A phenylalanine on a loop stands out at this site on a Cellvibrionales sulfurtransferase, among helices that carry two more aromatic rings and a pair of arginines. The binder is a 91-residue helical minibinder. All structures and binding effects here are computed rather than measured, and they may be mistaken.

Target sequence: MAARAVAKAYLDRLPAWDRQRAAQLAEQHAIELTDARFELLQAARAFYDRYGFSPSNRPLISTIAERLGLEKGRSIYLQSQFPDSPAKTVALLAGLPKPKNCL

Starting binder: MEREYTPEEREQRRRYEIIREEQIEDLRVMEEEVRALGDPENRLLLRRLEMLREALRNMSYDEFYRMLDRLSLILLRLRRIVEEILRRHNQ

The predicted pose of the binder on its target:
């Protein structure tokens, strides 16, 4: 039994979030919440639940590839869905802390 | 910058170290799952998992930083292989 994946549960420490909440946040920022965009938010939340911090662009793309496939795990795909500051926007709509992009 | 890092550089190193440690643990878990099946046909896969885990353990930060995208792809492929083996075993 691989017990490791259950031990972290960092999302339990954040406010409740679901598709309705994501749509509310998206509307507040004039962003259409499509199914394609929503699954990218879910990938970012999975990253946070595992690592305990919000992913910057490069780790975000890697986790998208892992969860959604190599065709979606590309920088150009992420930018097509979120053209302006993709990691920051994804974190915002996913109810995650702002990622540190200081490096 | 081998001697001194800015606070921002130190935090990035810490975060990438967290990712690397989780990848090492992922490989350890995959190895445990495959080993538990007790199937000698998986011995080459077990060796590949072990060798990659050891390589990740021995990488410098600079090497890991350069390799992140490639390592993520490799782990994706290995995870898919392991998941298929586990699925077939449960049939």
């Amino acid at each position: 039994m691989a017990a490791r994946a259950v031990a972290k549960a960092y999302l339990d420490r954040l406010p409740a979030w679901d598709r309705q909440r994501a749509a509310q946040l998206a509307e507040q920022h004039a962003i259409e919440l499509t199914d394609a965009r929503f699954e990218l938010l879910q990938a970012a939340r999975a990253f946070y639940d595992r690592y305990g911090f919000s992913p910057s662009n490069r780790p975000l793309i890697s986790t998208i590839a892992e969860r959604l496939g190599l065709e979606k795990g590309r920088s150009i795909y992420l930018q097509s869905q979120f053209p302006d500051s993709p990691a920051k926007t994804v974190a915002l709509l996913a109810g995650l802390p702002k990622p540190k992009n200081c490096l | 910058m081998e001697r001194e890092y800015t606070p921002e550089e130190r935090e990035q190193r810490r975060r990438y170290e967290i990712i690397r440690e989780e990848q090492i643990e992922d490989l350890r878990v995959m190895e445990e799952e495959v080993r538990a099946l007790g199937d000698p046909e998986n011995r080459l896969l077990l060796r590949r998992l072990e060798m990659l885990r050891e390589a990740l353990r021995n990488m410098s930060y600079d090497e890991f930083y350069r390799m992140l995208d490639r390592l993520s792809l490799i782990l994706l492929r290995l995870r898919r292989i392991v998941e298929e083996i586990l699925r077939r075993h449960n049939q």

Each candidate is built on the current lead and compared with it. The first lead is the starting binder, which has no reliable placement on the target.

## Candidate 1: L68Y

L68Y is worth a look, because it greatly improves predicted binding. The binder now takes a defined pose, with Tyr68 on helix 3 lying against target Arg58, Pro59 and Ser62. The broad ring plausibly offers a surface that suits both the proline and the arginine's long side chain. L68Y is carried forward.

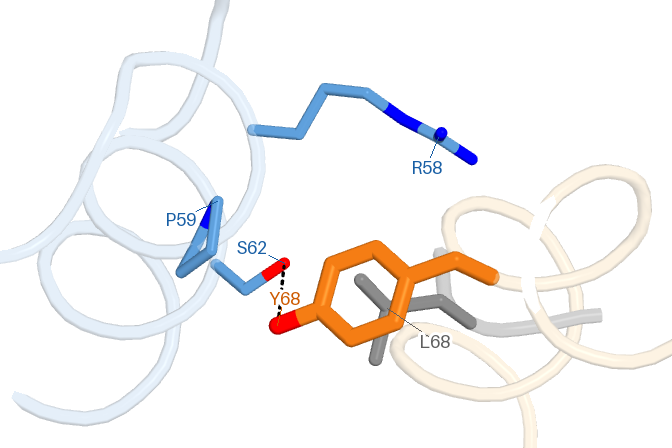
L68Y with target Arg58, Pro59 and Ser62, showing the old side chain in gray, the new one in orange and target residues in blue. Each close-up shows one of several predicted models, with close polar atoms joined by dashes; the text counts only contacts that most of the models share.

## Candidate 2: R79Y

The R79Y variant is compared with the current lead, and its predicted binding is far worse. Arg79 on binder helix 3 only grazes target Met1, whereas Tyr79 rests against target Arg58 in a different pose. The added ring may favor a competing, poorer arrangement.

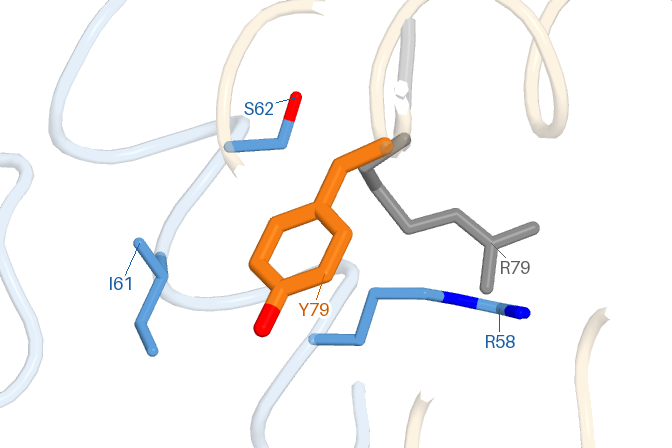
R79Y with target Arg58, Ile61 and Ser62, the old binder overlaid on the new pose.

## Candidate 3: Y68R

Modeling suggests that Y68R greatly loosens binding relative to the current lead. The ring that covers target Arg58, Pro59 and Ser62 is gone, and the binder's placement becomes uncertain. A positive charge beside target Arg58 is a likely source of repulsion.

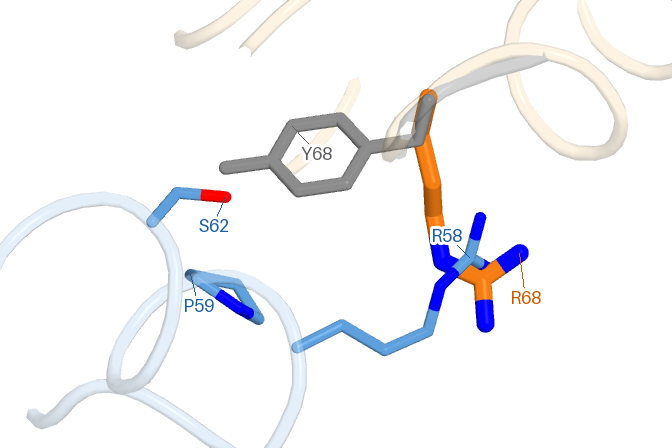
Y68R overlaid on the earlier pose, with target Arg58, Pro59 and Ser62.

## Candidate 4: D69E

Against the target, D69E makes for a far worse predicted binder. Asp69 on binder helix 3 forms a salt bridge with target Arg58, but with glutamate no dependable pose emerges. Since the charge is unchanged, the extra methylene may be what fits badly.

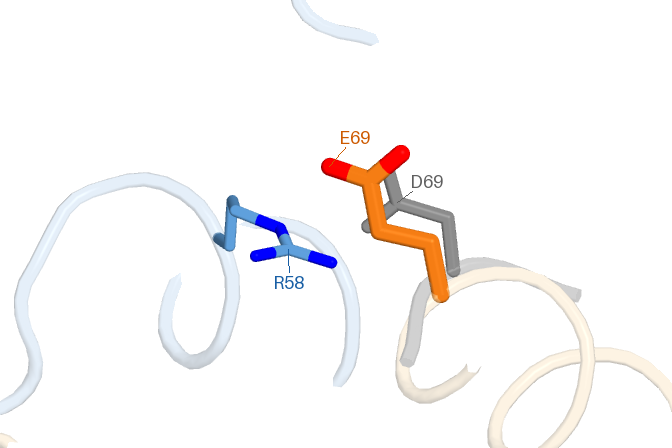
D69E overlaid on the earlier pose, with target Arg58.

## Candidate 5: Y65E

When Y65E is introduced, the modeled complex is weaker. Tyr65 on binder helix 3 hydrogen-bonds through its backbone to target Arg58, which Glu65 hardly reaches despite its complementary charge.

Contacts shift elsewhere too. Binder Arg15, Tyr16 and Glu32 pick up target Leu103, Arg58 and Ala2, respectively, while binder Ile18, Ile19 and Ser72 lose their interactions with target Phe53, Pro59 and Ser62. The tyrosine may help seat the whole interface.

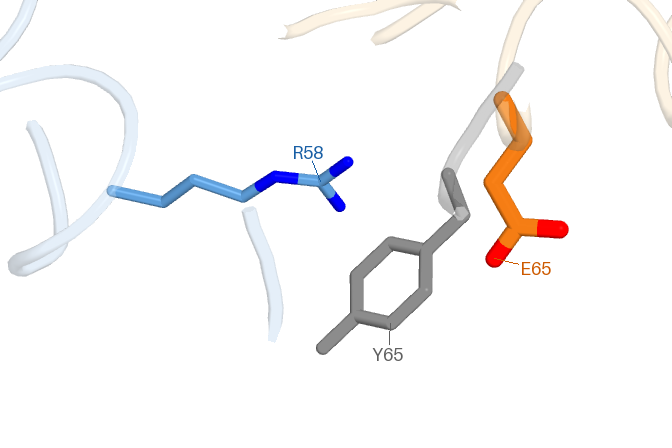
Y65E with target Arg58.

## Candidate 6: E22F

E22F merits a look, because it impairs predicted binding. Glu22 on binder helix 1 forms salt bridges with target Arg4, Lys8 and Arg50 and leans on Tyr51. Phe22 instead meets target Phe47, Tyr51, Pro59 and Ser62 in a changed pose. In this background, the new packing apparently fails to make up for the lost salt bridges and the rearrangement.

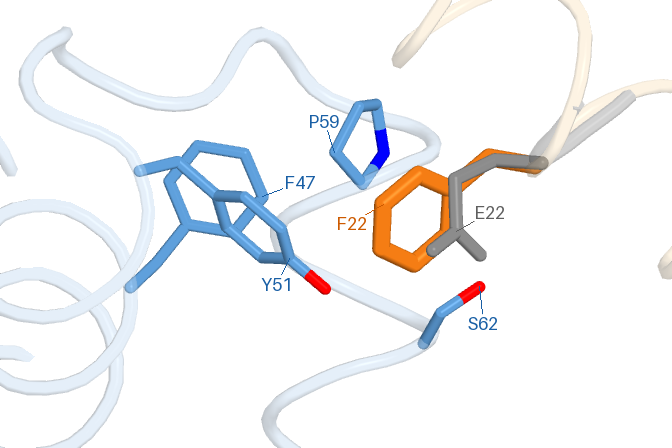
E22F with target Phe47, Tyr51, Pro59 and Ser62, the old binder overlaid on the new pose.

## Candidate 7: I19A

Set against the current lead, the I19A variant is predicted to bind far worse. Ile19 on binder helix 1 fits into a hydrophobic patch made of target Phe47, Tyr51, Phe53 and Pro59. With alanine, the binder has no settled position, probably because a lone methyl group leaves that patch unfilled.

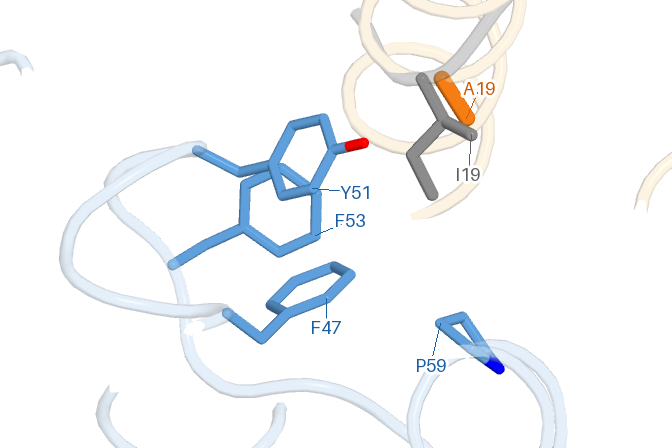
I19A overlaid on the earlier pose, with target Phe47, Tyr51, Phe53 and Pro59.

## Candidate 8: E25Y

The modeled complex suggests that E25Y leaves binding about the same. Glutamate and tyrosine at this helix 1 position both lie against target Arg4, so the contact seems indifferent to the choice between an acid and a ring. The current lead keeps Glu25.

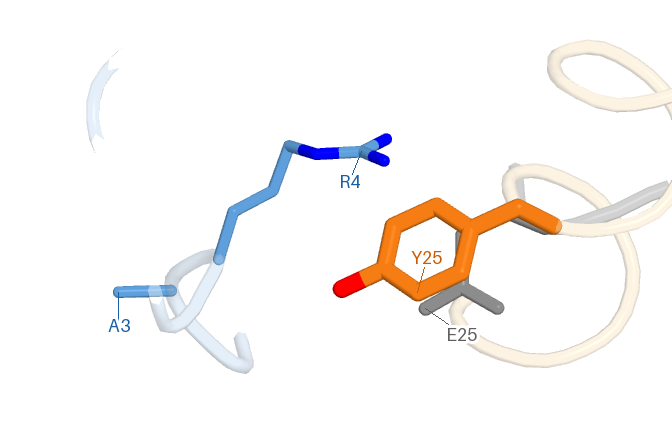
E25Y with target Ala3 and Arg4.

## Candidate 9: D69L

D69L is predicted to make a worse binder. Leu69 still touches target Arg58 but cannot form the aspartate's salt bridge. Binder Tyr65 gains a hydrogen bond and packing with that arginine, while binder Ile19 loses target Pro59. A wholly nonpolar side chain is probably a poorer neighbor for the arginine's charged tip.

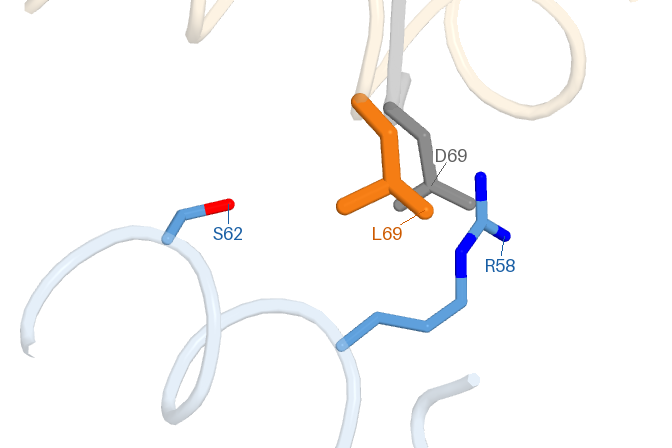
D69L with target Arg58 and Ser62.

## Candidate 10: R15Q

When R15Q is introduced, the predicted complex is tighter. Arg15 on binder helix 1 contacts target Phe53 and Lys100, and Gln15 keeps only Phe53. Losing a contact can help: glutamine preserves the packing against the ring while presumably relieving repulsion from the lysine. R15Q joins L68Y in the current lead.

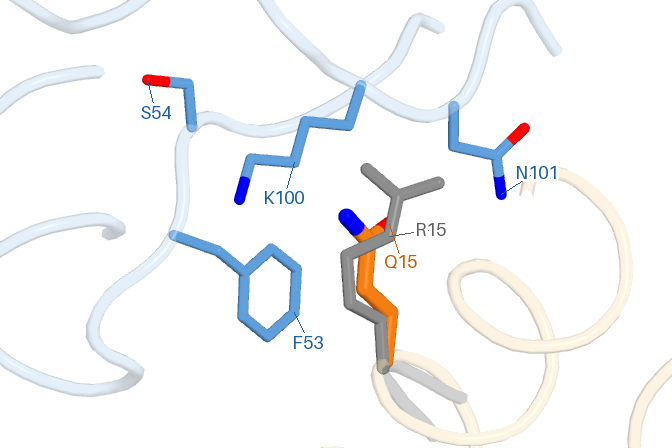
R15Q with target Phe53, Ser54, Lys100 and Asn101.

## Candidate 11: Y16F

Y16F is worth a look, because it weakens predicted binding. Tyr16 on binder helix 1 brushes target Arg58, Pro59 and Asn101, while Phe16 settles against Pro59. The hydroxyl may suit these partly polar surroundings, although the contacts do not clearly explain the loss.

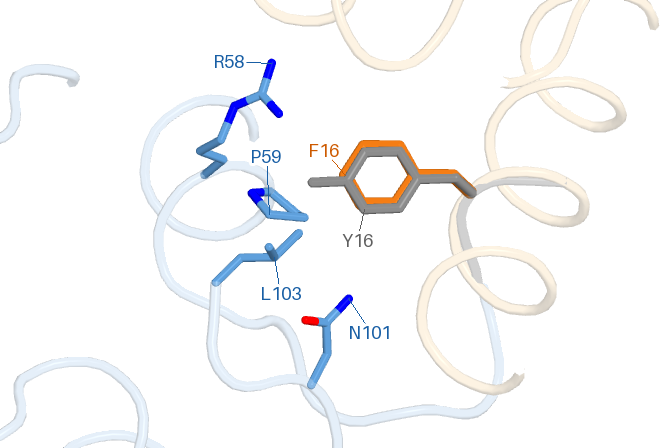
Y16F with target Arg58, Pro59, Asn101 and Leu103.

## Candidate 12: Y68A

The Y68A variant is weighed against the current lead, and its predicted binding is roughly equivalent. Binder Tyr68 covers target Arg58, Pro59 and Ser62 and hydrogen-bonds to the serine, whereas Ala68 only skims Arg58.

New hydrogen bonds may compensate, linking binder Tyr65, Asp69 and Ser72 to target Arg58, Ser62 and Glu66, respectively. Meanwhile binder Ile19 and Leu76 lose their packing with target Pro59 and Leu70, and binder Glu22 loses its salt bridge to target Arg50. The ring appears dispensable in this background, but the lead retains it.

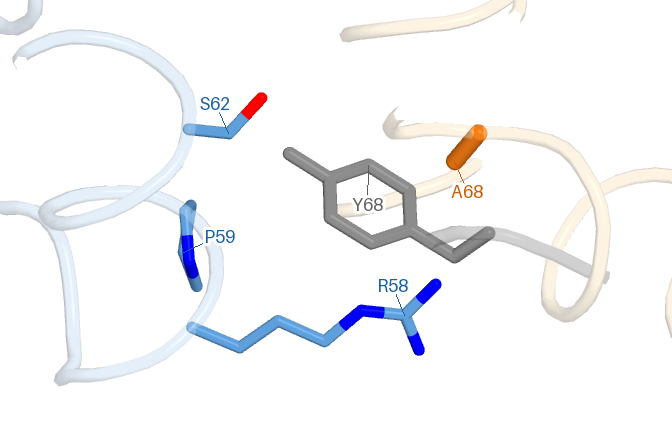
Y68A with target Arg58, Pro59 and Ser62.

## Candidate 13: E33R+D69N

The modeled complex suggests that E33R+D69N makes little difference to binding. Position 33 on binder helix 1 has no persistent target contact with either side chain. Asn69 trades the salt bridge to target Arg58 for a glancing contact, and binder Gln12 gains packing with target Leu103. A short polar residue may be enough at 69, though the two substitutions could mask each other. Neither is kept.

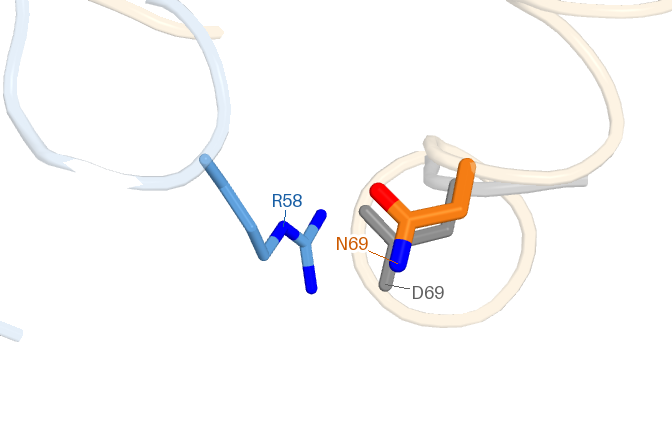
D69N with target Arg58.

## Candidate 14: I19L+Y68D

Against the target, I19L+Y68D makes for a far worse predicted binder. In the lead, Ile19 fills the target's hydrophobic patch and Tyr68 spans target Arg58, Pro59 and Ser62; the variant cannot be placed reliably. Leucine's different branching may fit the patch poorly, or aspartate may be costly to bury against the proline. Their effects cannot be separated here.

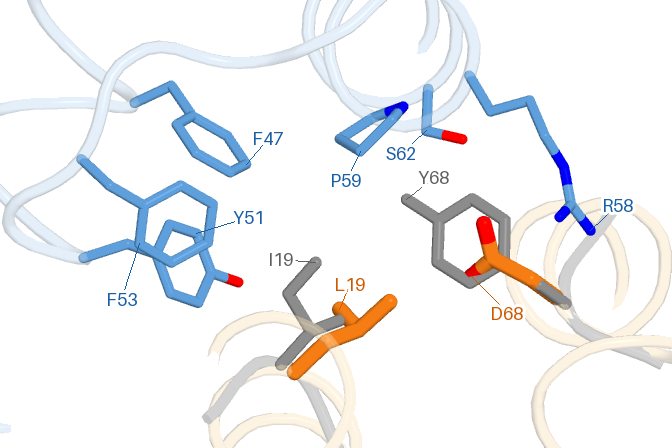
I19L+Y68D overlaid on the earlier pose, with target Phe47, Tyr51, Phe53, Arg58, Pro59 and Ser62.

## Candidate 15: R80A

When R80A is introduced, the modeled complex is about as tight as before. Arg80 on binder helix 3 has only marginal contact with target Ala65 and Glu66, and Ala80 has none that lasts, so there seems to be little to lose. The lead keeps Arg80.

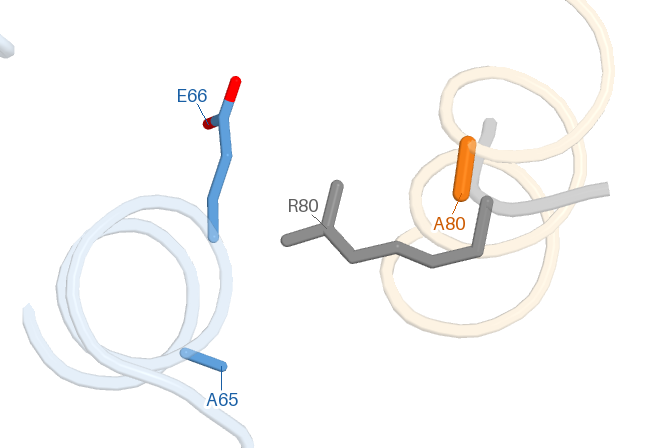
R80A with target Ala65 and Glu66.

## Candidate 16: E22F+L76I

E22F+L76I merits a look, because it greatly improves predicted binding. Binder Phe22 gives up the glutamate's salt bridges to target Lys8 and Arg50 and lies against Arg50 and Tyr51, both reasonable partners for an aromatic ring. On binder helix 3, Ile76 meets target Ala65, Glu66 and Leu70 just as leucine does, perhaps with a better fit.

E22F alone is unfavorable in candidate 6, where the pose changes and the binder still has Arg15. Its effect may therefore depend on Ile76 or Gln15, and neither new substitution can take the credit alone. Both are carried forward.

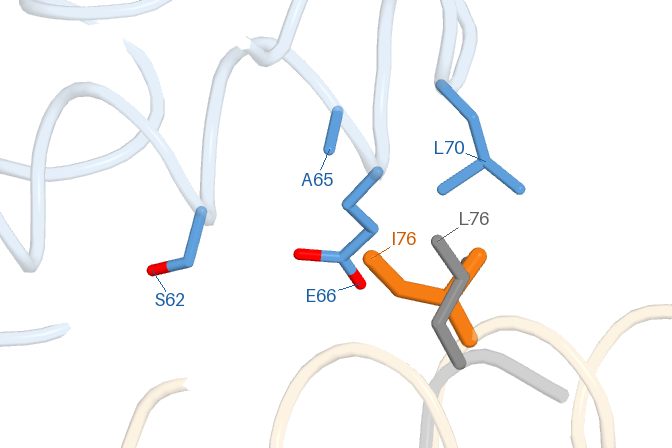
L76I with target Ser62, Ala65, Glu66 and Leu70.

## Candidate 17: V29D

Compared with the current lead, the V29D variant is predicted to bind about equally well. Val29 on binder helix 1 makes no consistent target contact, while Asp29 forms a salt bridge with target Arg4. Such pairs often add little when water can solvate both charges instead, which may be the case here. Val29 stays.

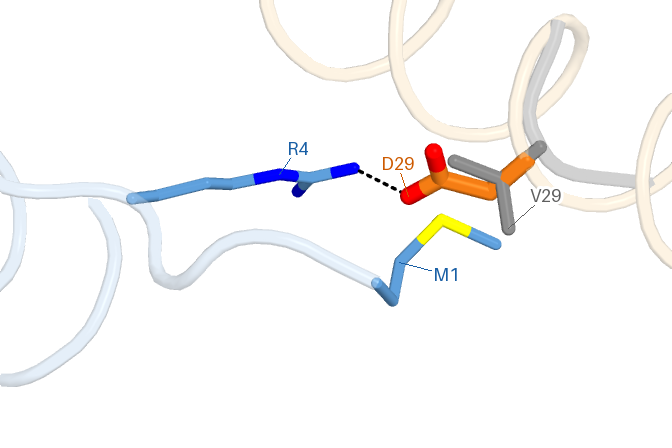
V29D with target Met1 and Arg4.

## Candidate 18: F22W+S72H

The modeled complex suggests that F22W+S72H loosens binding. Binder Trp22 keeps the phenylalanine's partners, target Arg50 and Tyr51. On binder helix 3, Ser72 scarcely reaches target Ser62, whereas His72 presses against it and hydrogen-bonds to its backbone. These added contacts do not explain the decline, though either larger side chain could crowd the interface. The pair is set aside.

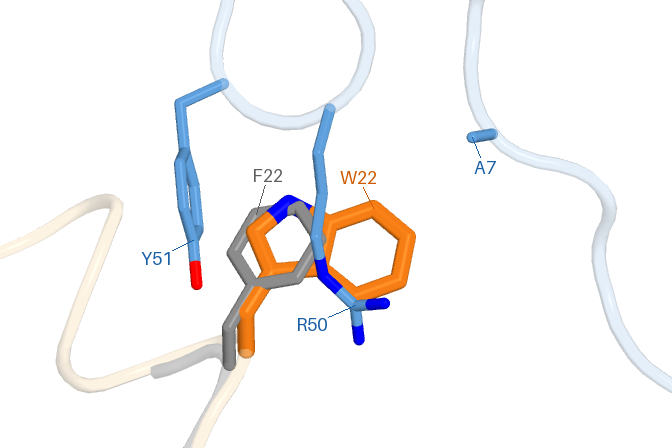
F22W with target Ala7, Arg50 and Tyr51.

## Candidate 19: Y68M

Y68M is predicted to make a worse binder. Met68 retains contact with target Arg58 and Pro59 but loses the packing and hydrogen bond at Ser62, and binder Ile19 slips off target Phe47. Size alone is an unlikely cause, since alanine is tolerated in an earlier lead. Alanine may allow compensating hydrogen bonds that methionine does not. Tyr68 stays.

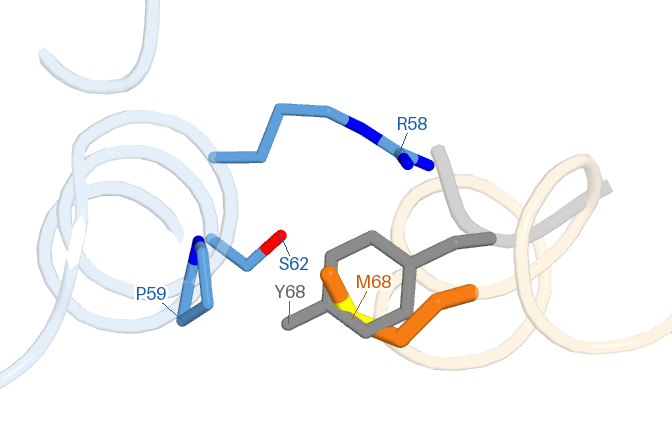
Y68M with target Arg58, Pro59 and Ser62.

## What the predictions favor

The best design overall is candidate 16, which carries R15Q+E22F+L68Y+L76I. It has a confidently modeled interface and is predicted to bind far better than the starting binder.

Final binder: MEREYTPEEREQRRQYEIIREFQIEDLRVMEEEVRALGDPENRLLLRRLEMLREALRNMSYDEFYRMYDRLSLILIRLRRIVEEILRRHNQ

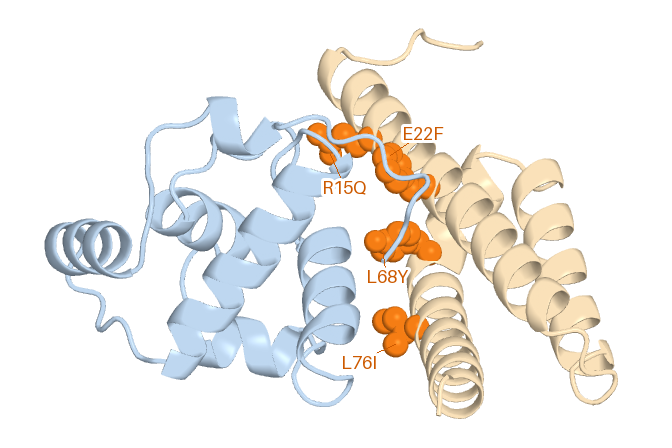
The whole final complex, with the target in pale blue, the binder in pale orange and the side chains that differ from the start as orange spheres.

On binder helix 1, the predictions favor hydrophobic cover for the target's aromatic patch. Binder Ile19 is central, touching target Phe47, Tyr51, Phe53 and Pro59, and binder Ile18 adds to the cover of Phe53. Neutral glutamine is preferred to arginine at position 15, and tyrosine to phenylalanine at 16. Binder Phe22, against target Arg50 and Tyr51, is favored in the company of Gln15 and Ile76. Binder Glu11, Gln12 and Asp26 also meet target Lys100, Asn101 and Arg50, respectively, but their contributions are untested.

On binder helix 3, the favored arrangement surrounds target Arg58 with tyrosines at 65 and 68 and a short polar residue at 69, aspartate in the best design. Alanine is tolerated at 68 in one background, where the interface finds other hydrogen bonds. Farther along, binder Ile76 supplies nonpolar packing against target Ala65, Glu66 and Leu70.

The substitutions tried at binder positions 25, 29 and 80 change little, even when one adds a salt bridge. The predictions argue against shrinking Ile19 to alanine, placing glutamate at 65, using leucine, methionine or arginine at 68, and replacing Asp69 with glutamate or leucine. They also disfavor enlarging 22 and 72 together, and adding a ring that comes with a shift away from the established pose, as with R79Y or E22F alone.